Designing a minibinder against bacterial 3-dehydroquinate dehydratase

The target is 3-dehydroquinate dehydratase: MTKTIYVLNGPNLNLLGTREPDIYGHHTLADVEALCRETAARFGLEAVCHQTNREGEIVDLIHEAAKKQAAGLIINGGGYSHTSVAIHDAIVGVQIPTVEVHVSNVYARERFRHQSFIAKAAFATLCGFGIEGYRLAILGLAARIGLAAKT

The starting binder is: MRRRRRFSSEDMDEVREAIKEMFGMDDDEITDEILEIILNVARKAKGEVALMGKDEDGEPVRILPVRPGDFKDDEDLVRRMARYFRESRRRR

Co-folded model of the target and the binder:
């Protein structure tokens, strides 16, 4: 059975590539998902990618990842990063290794974005790298769990 | 012989160690790939990039804020990263 990682994208990430390209760039969610699958495959991992605007669905998908023994979680919580104790508690509760990603640097934006509840549950957070943040997250997660790149 | 502006291996080694610590891993090849991606993105970034690690109490700490114009070249960027990581460790 192929080991998986879950890649979860929260609210409004379905608009990536069209909304505020000066902030988020021109790459789309499909580009993100392709990059994640390609990067994960280098380590023999299958990337399970989901995007949802619903907080409760993110929680349920975190529970699903743990139930299916996923090796880890890459999460861009969107705006829920700054508000959701529920997502934080889901990650901590199932003890899944987690990297948080933000496409933009949230610390260079509005003050209400400077706190992330997801960051408190993740072992690392990457901000402002554009979609390369997802690649960095997968590389770091794979190395953390002792996997070597194939070929 | 005088102090050259060349890339310091000590600064590079410190940045590599910081990356390893942030992710809790010990793979040299992946660490070098991560560093190369960080350098490439930071050089081209229109806005600030940042990495966040964890302190001893598990609280998020900001490790690397880099903005366009903060550095002249890759050597300067690595030097700034190394300095920032050293300062970040001292502030625990």
């Amino acid at each position: 059975m192929t080991k998986t990682i879950y890649v979860l994208n929260g609210p409004n990430l379905n608009l990536l590539g069209t909304r505020e390209p000066d902030i988020y760039g021109h790459h789309t969610l499909a580009d993100v998902e392709a990059l994640c699958r390609e990067t994960a495959a280098r380590f023999g991992l299958e990337a399970v990618c989901h995007q949802t605007n619903r907080e409760g669905e993110i929680v349920d998908l975190i529970h699903e990842a743990a139930k299916k023994q996923a090796a880890g979680l890459i999460i861009n919580g969107g705006g829920y990063s700054h508000t959701s104790v529920a997502i934080h508690d889901a990650i901590v509760g199932v003890q899944i290794p987690t990297v948080e990603v933000h496409v933009s640097n949230v610390y260079a934006r509005e003050r209400f974005r400077h706190q992330s509840f997801i960051a408190k549950a993740a072992f690392a957070t990457l901000c402002g790298f554009g979609i390369e943040g997802y690649r960095l997250a997968i590389l770091g997660l794979a190395a953390r769990i002792g996997l070597a790149a194939k070929t | 012989m005088r102090r050259r502006r060349r890339f310091s291996s000590e600064d590079m080694d410190e940045v590599r160690e910081a990356i390893k610590e942030m992710f809790g891993m010990d793979d040299d090849e992946i660490t070098d790939e991560i560093l190369e991606i960080i350098l490439n993105v930071a050089r081209k970034a229109k806005g600030e990039v940042a990495l966040m690690g964890k302190d001893e109490d598990g609280e998020p700490v900001r490790i690397l804020p880099v903005r366009p114009g903060d550095f002249k070249d890759d050597e300067d960027l690595v030097r700034r990263m190394a300095r920032y990581f050293r300062e970040s460790r001292r502030r625990r």

All structures here, and the effects of every substitution, are computed predictions rather than measurements.

Q: Binder I30 rests on target F43, L139 and A143, I37 on target R135 and L136, and E59 forms a salt bridge with target K120. Good or bad for predicted binding: I30→L + I37→V + E59→L?

A: Neither, so we keep the starting design. V37 retains its partners, L30 loses target L139, and L59 makes no lasting contact. The salt bridge appears dispensable.

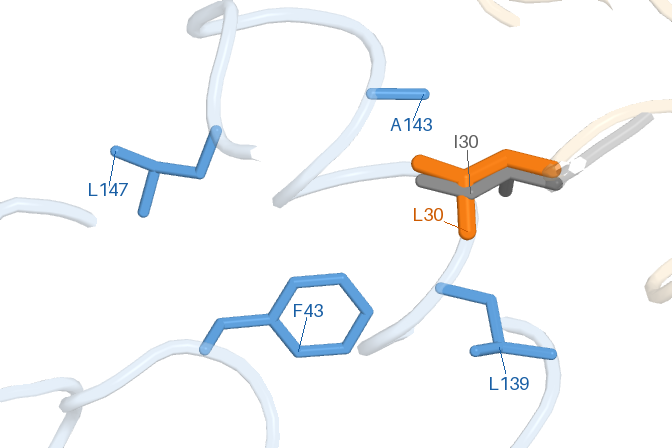
I30→L, with the old side chain gray, the new one orange, and target F43, L139 and A143 blue. These views use one predicted model apiece and draw its polar contacts as dashes; the text follows the consensus of the predictions, so the two can differ.

Q: Binder F23 lies against target F123, A124 and G140, its backbone hydrogen-bonding to target R144. Binder E33 pairs with target R42 and touches L139. Does F23→L + E33→K + I37→A leave predicted affinity intact?

A: No, it drops sharply. No reliable bound arrangement emerges. Smaller hydrophobic side chains and a positive charge facing target R42 could both contribute.

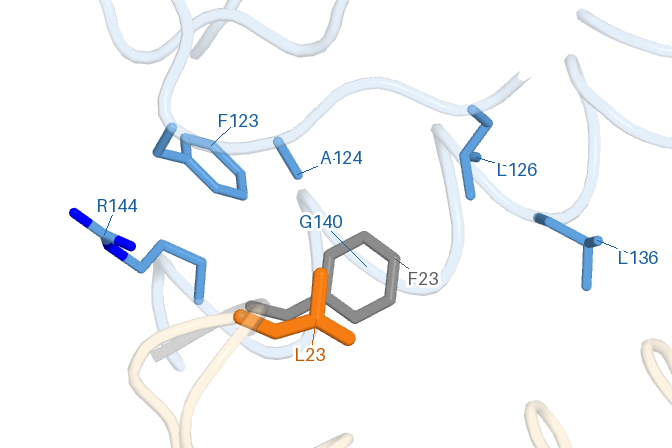
F23→L beside target F123, A124, G140 and R144.

Q: Binder E48, in a loop, hydrogen-bonds to target N105. Is binding predicted to be better with F23→M + E33→Q + E48→K?

A: No, worse. M23 loses target F123 and A124, Q33 trades the salt bridge for a hydrogen bond, and K48 leaves target N105. Any of these losses might matter.

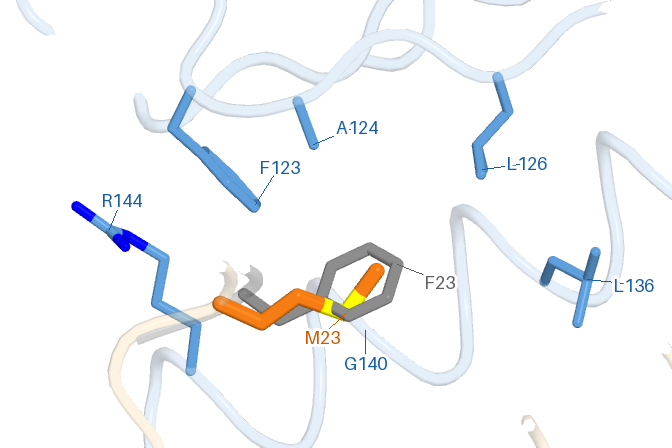
F23→M beside target F123, A124 and G140.

Q: Binder A50, on the first strand, pairs backbone to backbone with target C127. Is the predicted effect of F23→L + E33→A + A50→N on affinity positive, negative, or null?

A: Strongly negative. N50 adds a hydrogen bond to target N105, but L23 loses target F123 and A124, and A33 has no steady partner. The lost ring and salt bridge may outweigh the gain.

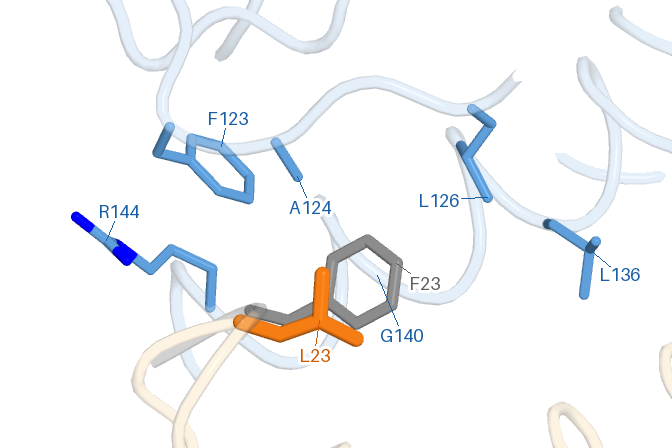
F23→L near target F123, A124 and L126.

Q: Binder M22 grazes target F123, A124 and L126, while binder L51 sits on target L126 and F129. Would M22→W + I30→Y + L51→Q change the modelled binding?

A: Yes, it weakens. Y30 gains hydrogen bonds to the target backbone at L147 and A149, and W22 remains peripheral. Q51 shifts to target Y107, perhaps because its amide suits the hydrophobic patch poorly. Binder F23 and I38 also lose contacts.

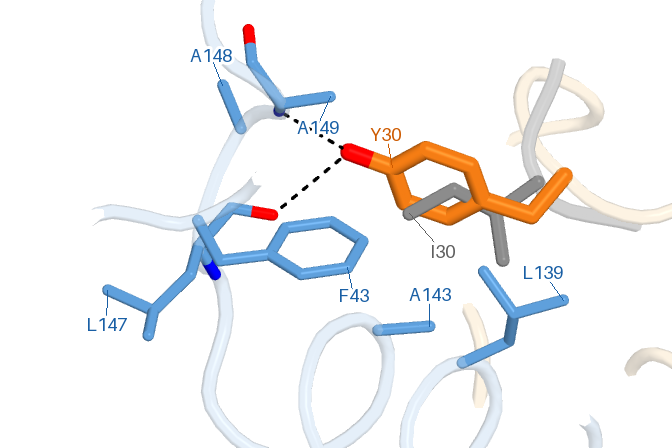
I30→Y among target F43, A143, L147 and A149.

Q: Binder I38, on the third helix with E33, meets target F129 and L136. Good or bad for predicted binding: E33→D + I38→M?

A: Very bad. The binder cannot be placed with confidence, so contacts offer no explanation. Though conservative, these substitutions may spoil the helix's reach and fit.

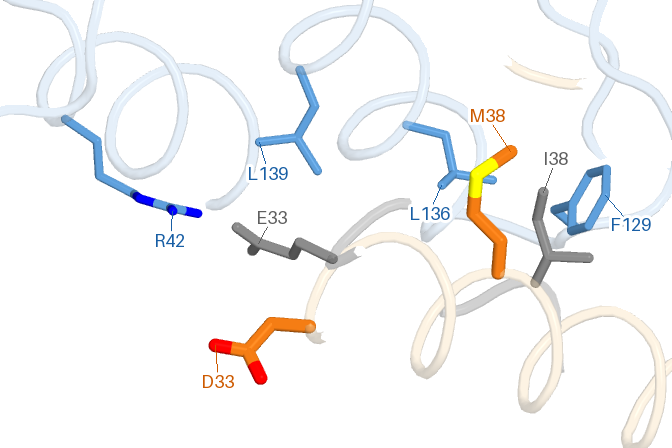
E33→D + I38→M overlaid on the earlier pose, near target R42, F129 and L136.

Q: Binder V49 covers target loop residues G128 and F129. Does F23→Q + I38→D + V49→N preserve computed affinity?

A: No, it falls steeply. The bound position becomes uncertain, plausibly because polar groups are costly to bury against a hydrophobic surface.

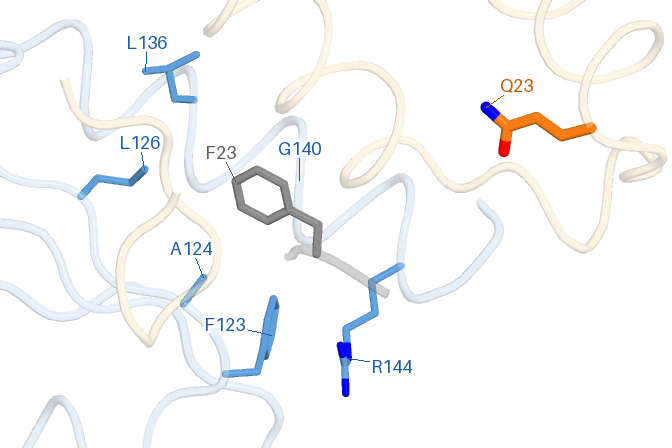
F23→Q overlaid on the earlier pose, near target F123, A124 and G140.

Q: Binder M25 touches target A143, and binder I34 leans on target L136 and L139. Is binding expected to improve with M25→K + I30→A + I34→V?

A: No, it gets much worse. No dependable complex is predicted. Trimming both isoleucines and adding a charge probably undermines packing along the target helix.

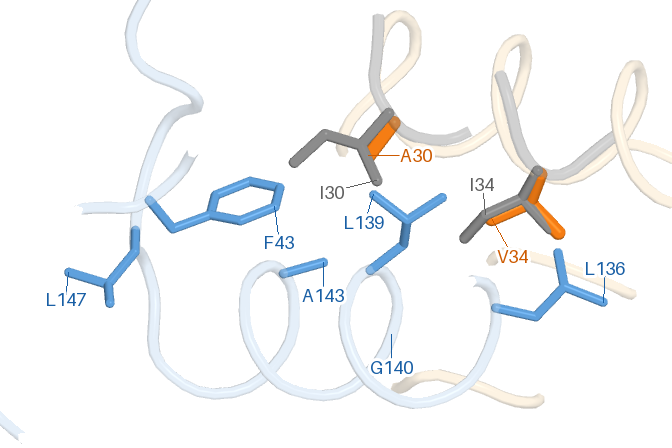
I30→A + I34→V facing target F43, L136, L139 and A143.

Q: Recall binder E48 at target N105, and binder L51 on target L126 and F129. Is the predicted effect of E48→N + L51→M positive, negative, or null?

A: Positive, and this mutant becomes the best design so far. N48 still hydrogen-bonds to target N105 and M51 covers the same patch, while binder K54 loses its bond to target A119. Flexible methionine may fit more comfortably, but the contacts do not explain the gain, and neither substitution is tested alone.

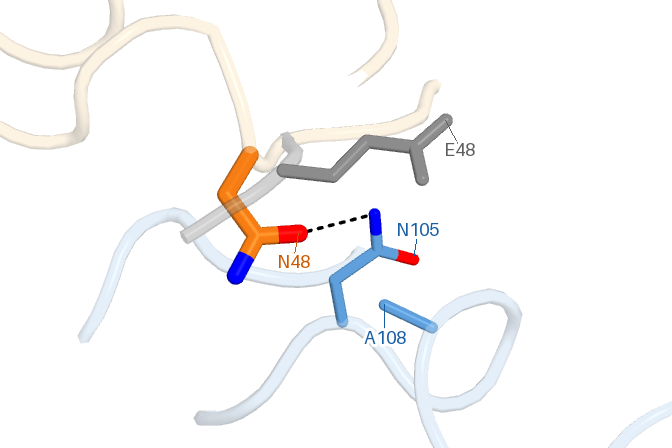
E48→N beside target N105 and A108.

Q: Binder M52 contacts target Y107 and pairs with the backbone of target T125. Would adding F23→N + E33→L + M52→E alter predicted binding?

A: Yes, it becomes far weaker. The binder's placement is unresolved. Losing two hydrophobic side chains and the salt bridge is a likely cause.

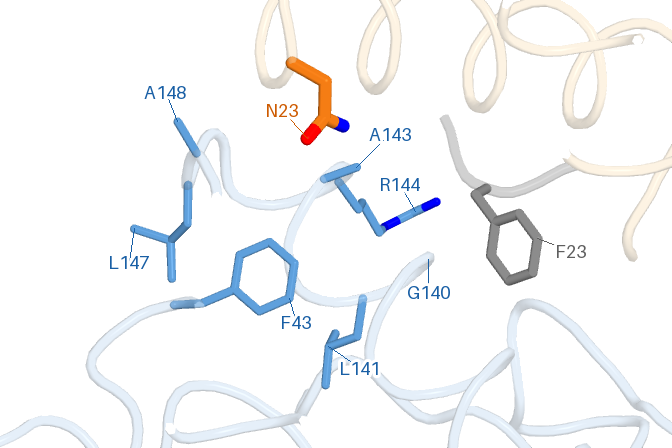
F23→N overlaid on the earlier pose, near target G140, A143 and R144.

Q: Binder M22 now rests on target A124, while I37 and N48 hold their usual partners. Good or bad for predicted binding: M22→Y + I37→V + N48→P?

A: Bad. Y22 gains target L126 and a bond to the T125 backbone, but V37 loses target R135 and binder F23 loses target F123. P48 touches target A108 and bonds to N105 through its backbone instead. The lost packing or proline's rigidity may be responsible.

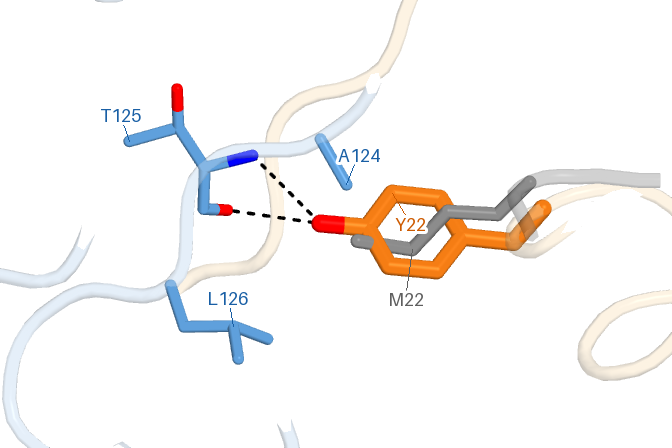
M22→Y beside target A124, T125 and L126.

Q: Binder V49 still covers target G128 and F129, whereas binder E59 no longer has a steady partner. Does M22→I + V49→I + E59→I leave predicted affinity intact?

A: It actually increases, making this the best design so far. I49 keeps the same partners, I22 only brushes the target, and I59 makes no lasting contact. Binder F23 and I38 lose target F123 and L136, respectively. Fuller packing by I49 is plausible, but the contacts do not single out a cause.

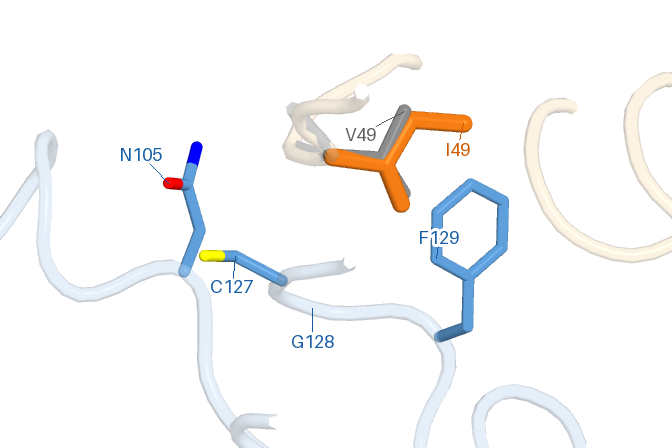
V49→I beside target G128 and F129.

Q: With binder I22 skimming target F123 and A124, and I49 on the target loop, is binding predicted to be better with I22→L + I49→G?

A: No, worse. L22 changes little, but G49 scarcely reaches the target. Binder A50 loses its backbone pairing with target C127, and M51 loses target L126. A side chain at 49 may help hold the adjoining strand in place.

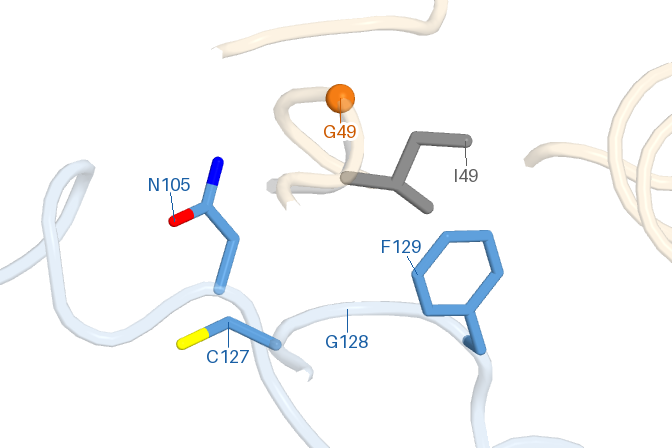
I49→G near target C127, G128 and F129.

Q: Binder I38 now rests only on target F129, and N48 bonds to target N105. Is the computed effect of I30→V + I38→R + N48→D positive, negative, or null?

A: Strongly negative. No convincing pose remains. As with aspartate earlier, a charge at 38 may be poorly tolerated, though the other substitutions could contribute.

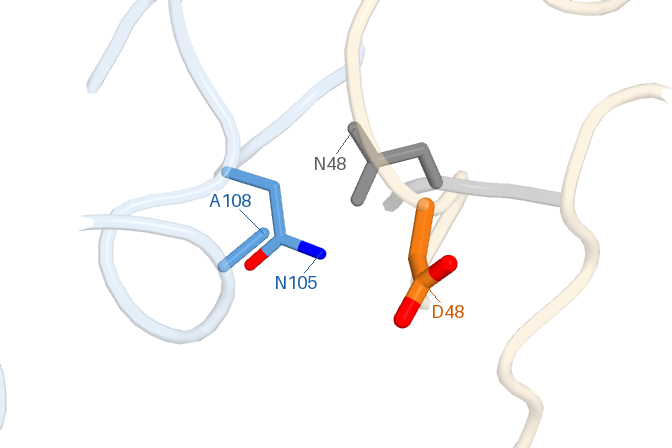
N48→D beside target N105 and A108.

Q: Binder D27 lightly touches target A143 and L147, and A50 pairs with target C127. Would D27→A + N48→R + A50→R be expected to bind any differently from the best design so far?

A: Yes, more weakly. A27 stays peripheral, and R50 keeps the pairing while reaching target Y107. R48 bonds to target N105 through its backbone instead, and binder K54 loses target A122. Two long, positive side chains may fit awkwardly here.

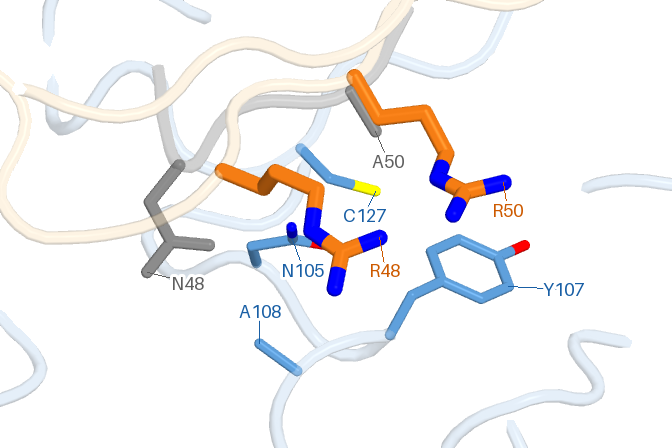
N48→R + A50→R near target N105, Y107 and C127.

Q: Binder E33 still pairs with target R42, and I37 lies on target R135 and L136. Good or bad for predicted binding: E33→K + I37→L + A50→V?

A: Bad. L37 keeps its partners and V50 adds target Y107, but K33 disengages and binder N48 loses its hydrogen bond. Charge reversal opposite target R42 is a reasonable suspect.

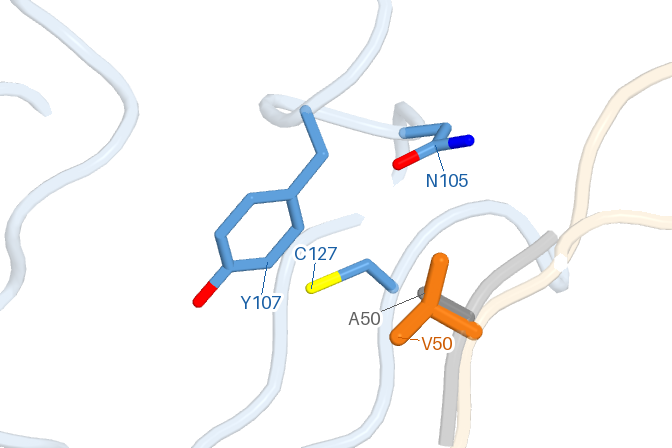
A50→V beside target N105, Y107 and C127.

Q: Binder F23 now sits against target A124, L126 and G140, and V41 against target F129 and E132. Does F23→Y + I34→V + V41→A leave modelled affinity intact?

A: No, it drops greatly. The complex is too uncertain to read. Tyrosine's hydroxyl may be hard to bury, and the smaller helix residues probably pack less well.

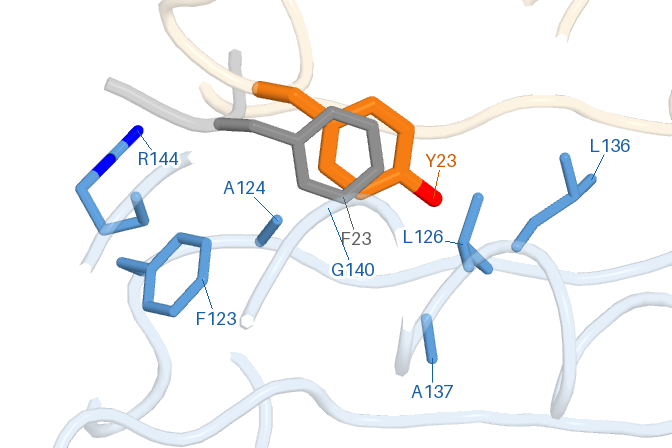
F23→Y among target A124, L126, G140 and R144.

The best design overall carries M22→I + E48→N + V49→I + L51→M + E59→I: MRRRRRFSSEDMDEVREAIKEIFGMDDDEITDEILEIILNVARKAKGNIAMMGKDEDGIPVRILPVRPGDFKDDEDLVRRMARYFRESRRRR

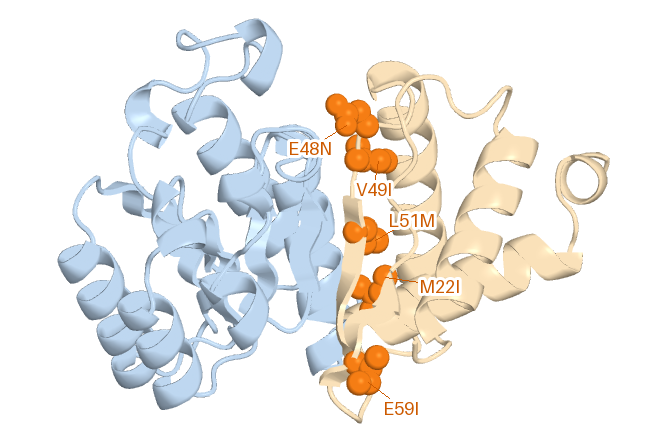
The final complex, with the target pale blue, the binder pale orange, and substituted side chains as orange spheres.

What does this target want? The predictions favor a broad hydrophobic face: phenylalanine at binder position 23, between the target's strand and helix, and binder I30, I34, I37, I38 and V41 across target F43, F129, L136, L139 and A143. At its edge, they favor binder E33 opposite target R42.

They also favor binder A50 and M52 pairing with the target backbone at C127 and T125, supported by asparagine at binder 48 and substantial hydrophobic side chains at 49 and 51. A salt bridge from binder 59 seems unnecessary.

Every mutant that replaces binder F23, E33, I38 or A50 fares worse, although always with other substitutions alongside. The predictions argue against stripping down the hydrophobic face, putting polar groups into it, or trading its packing for extra hydrogen bonds.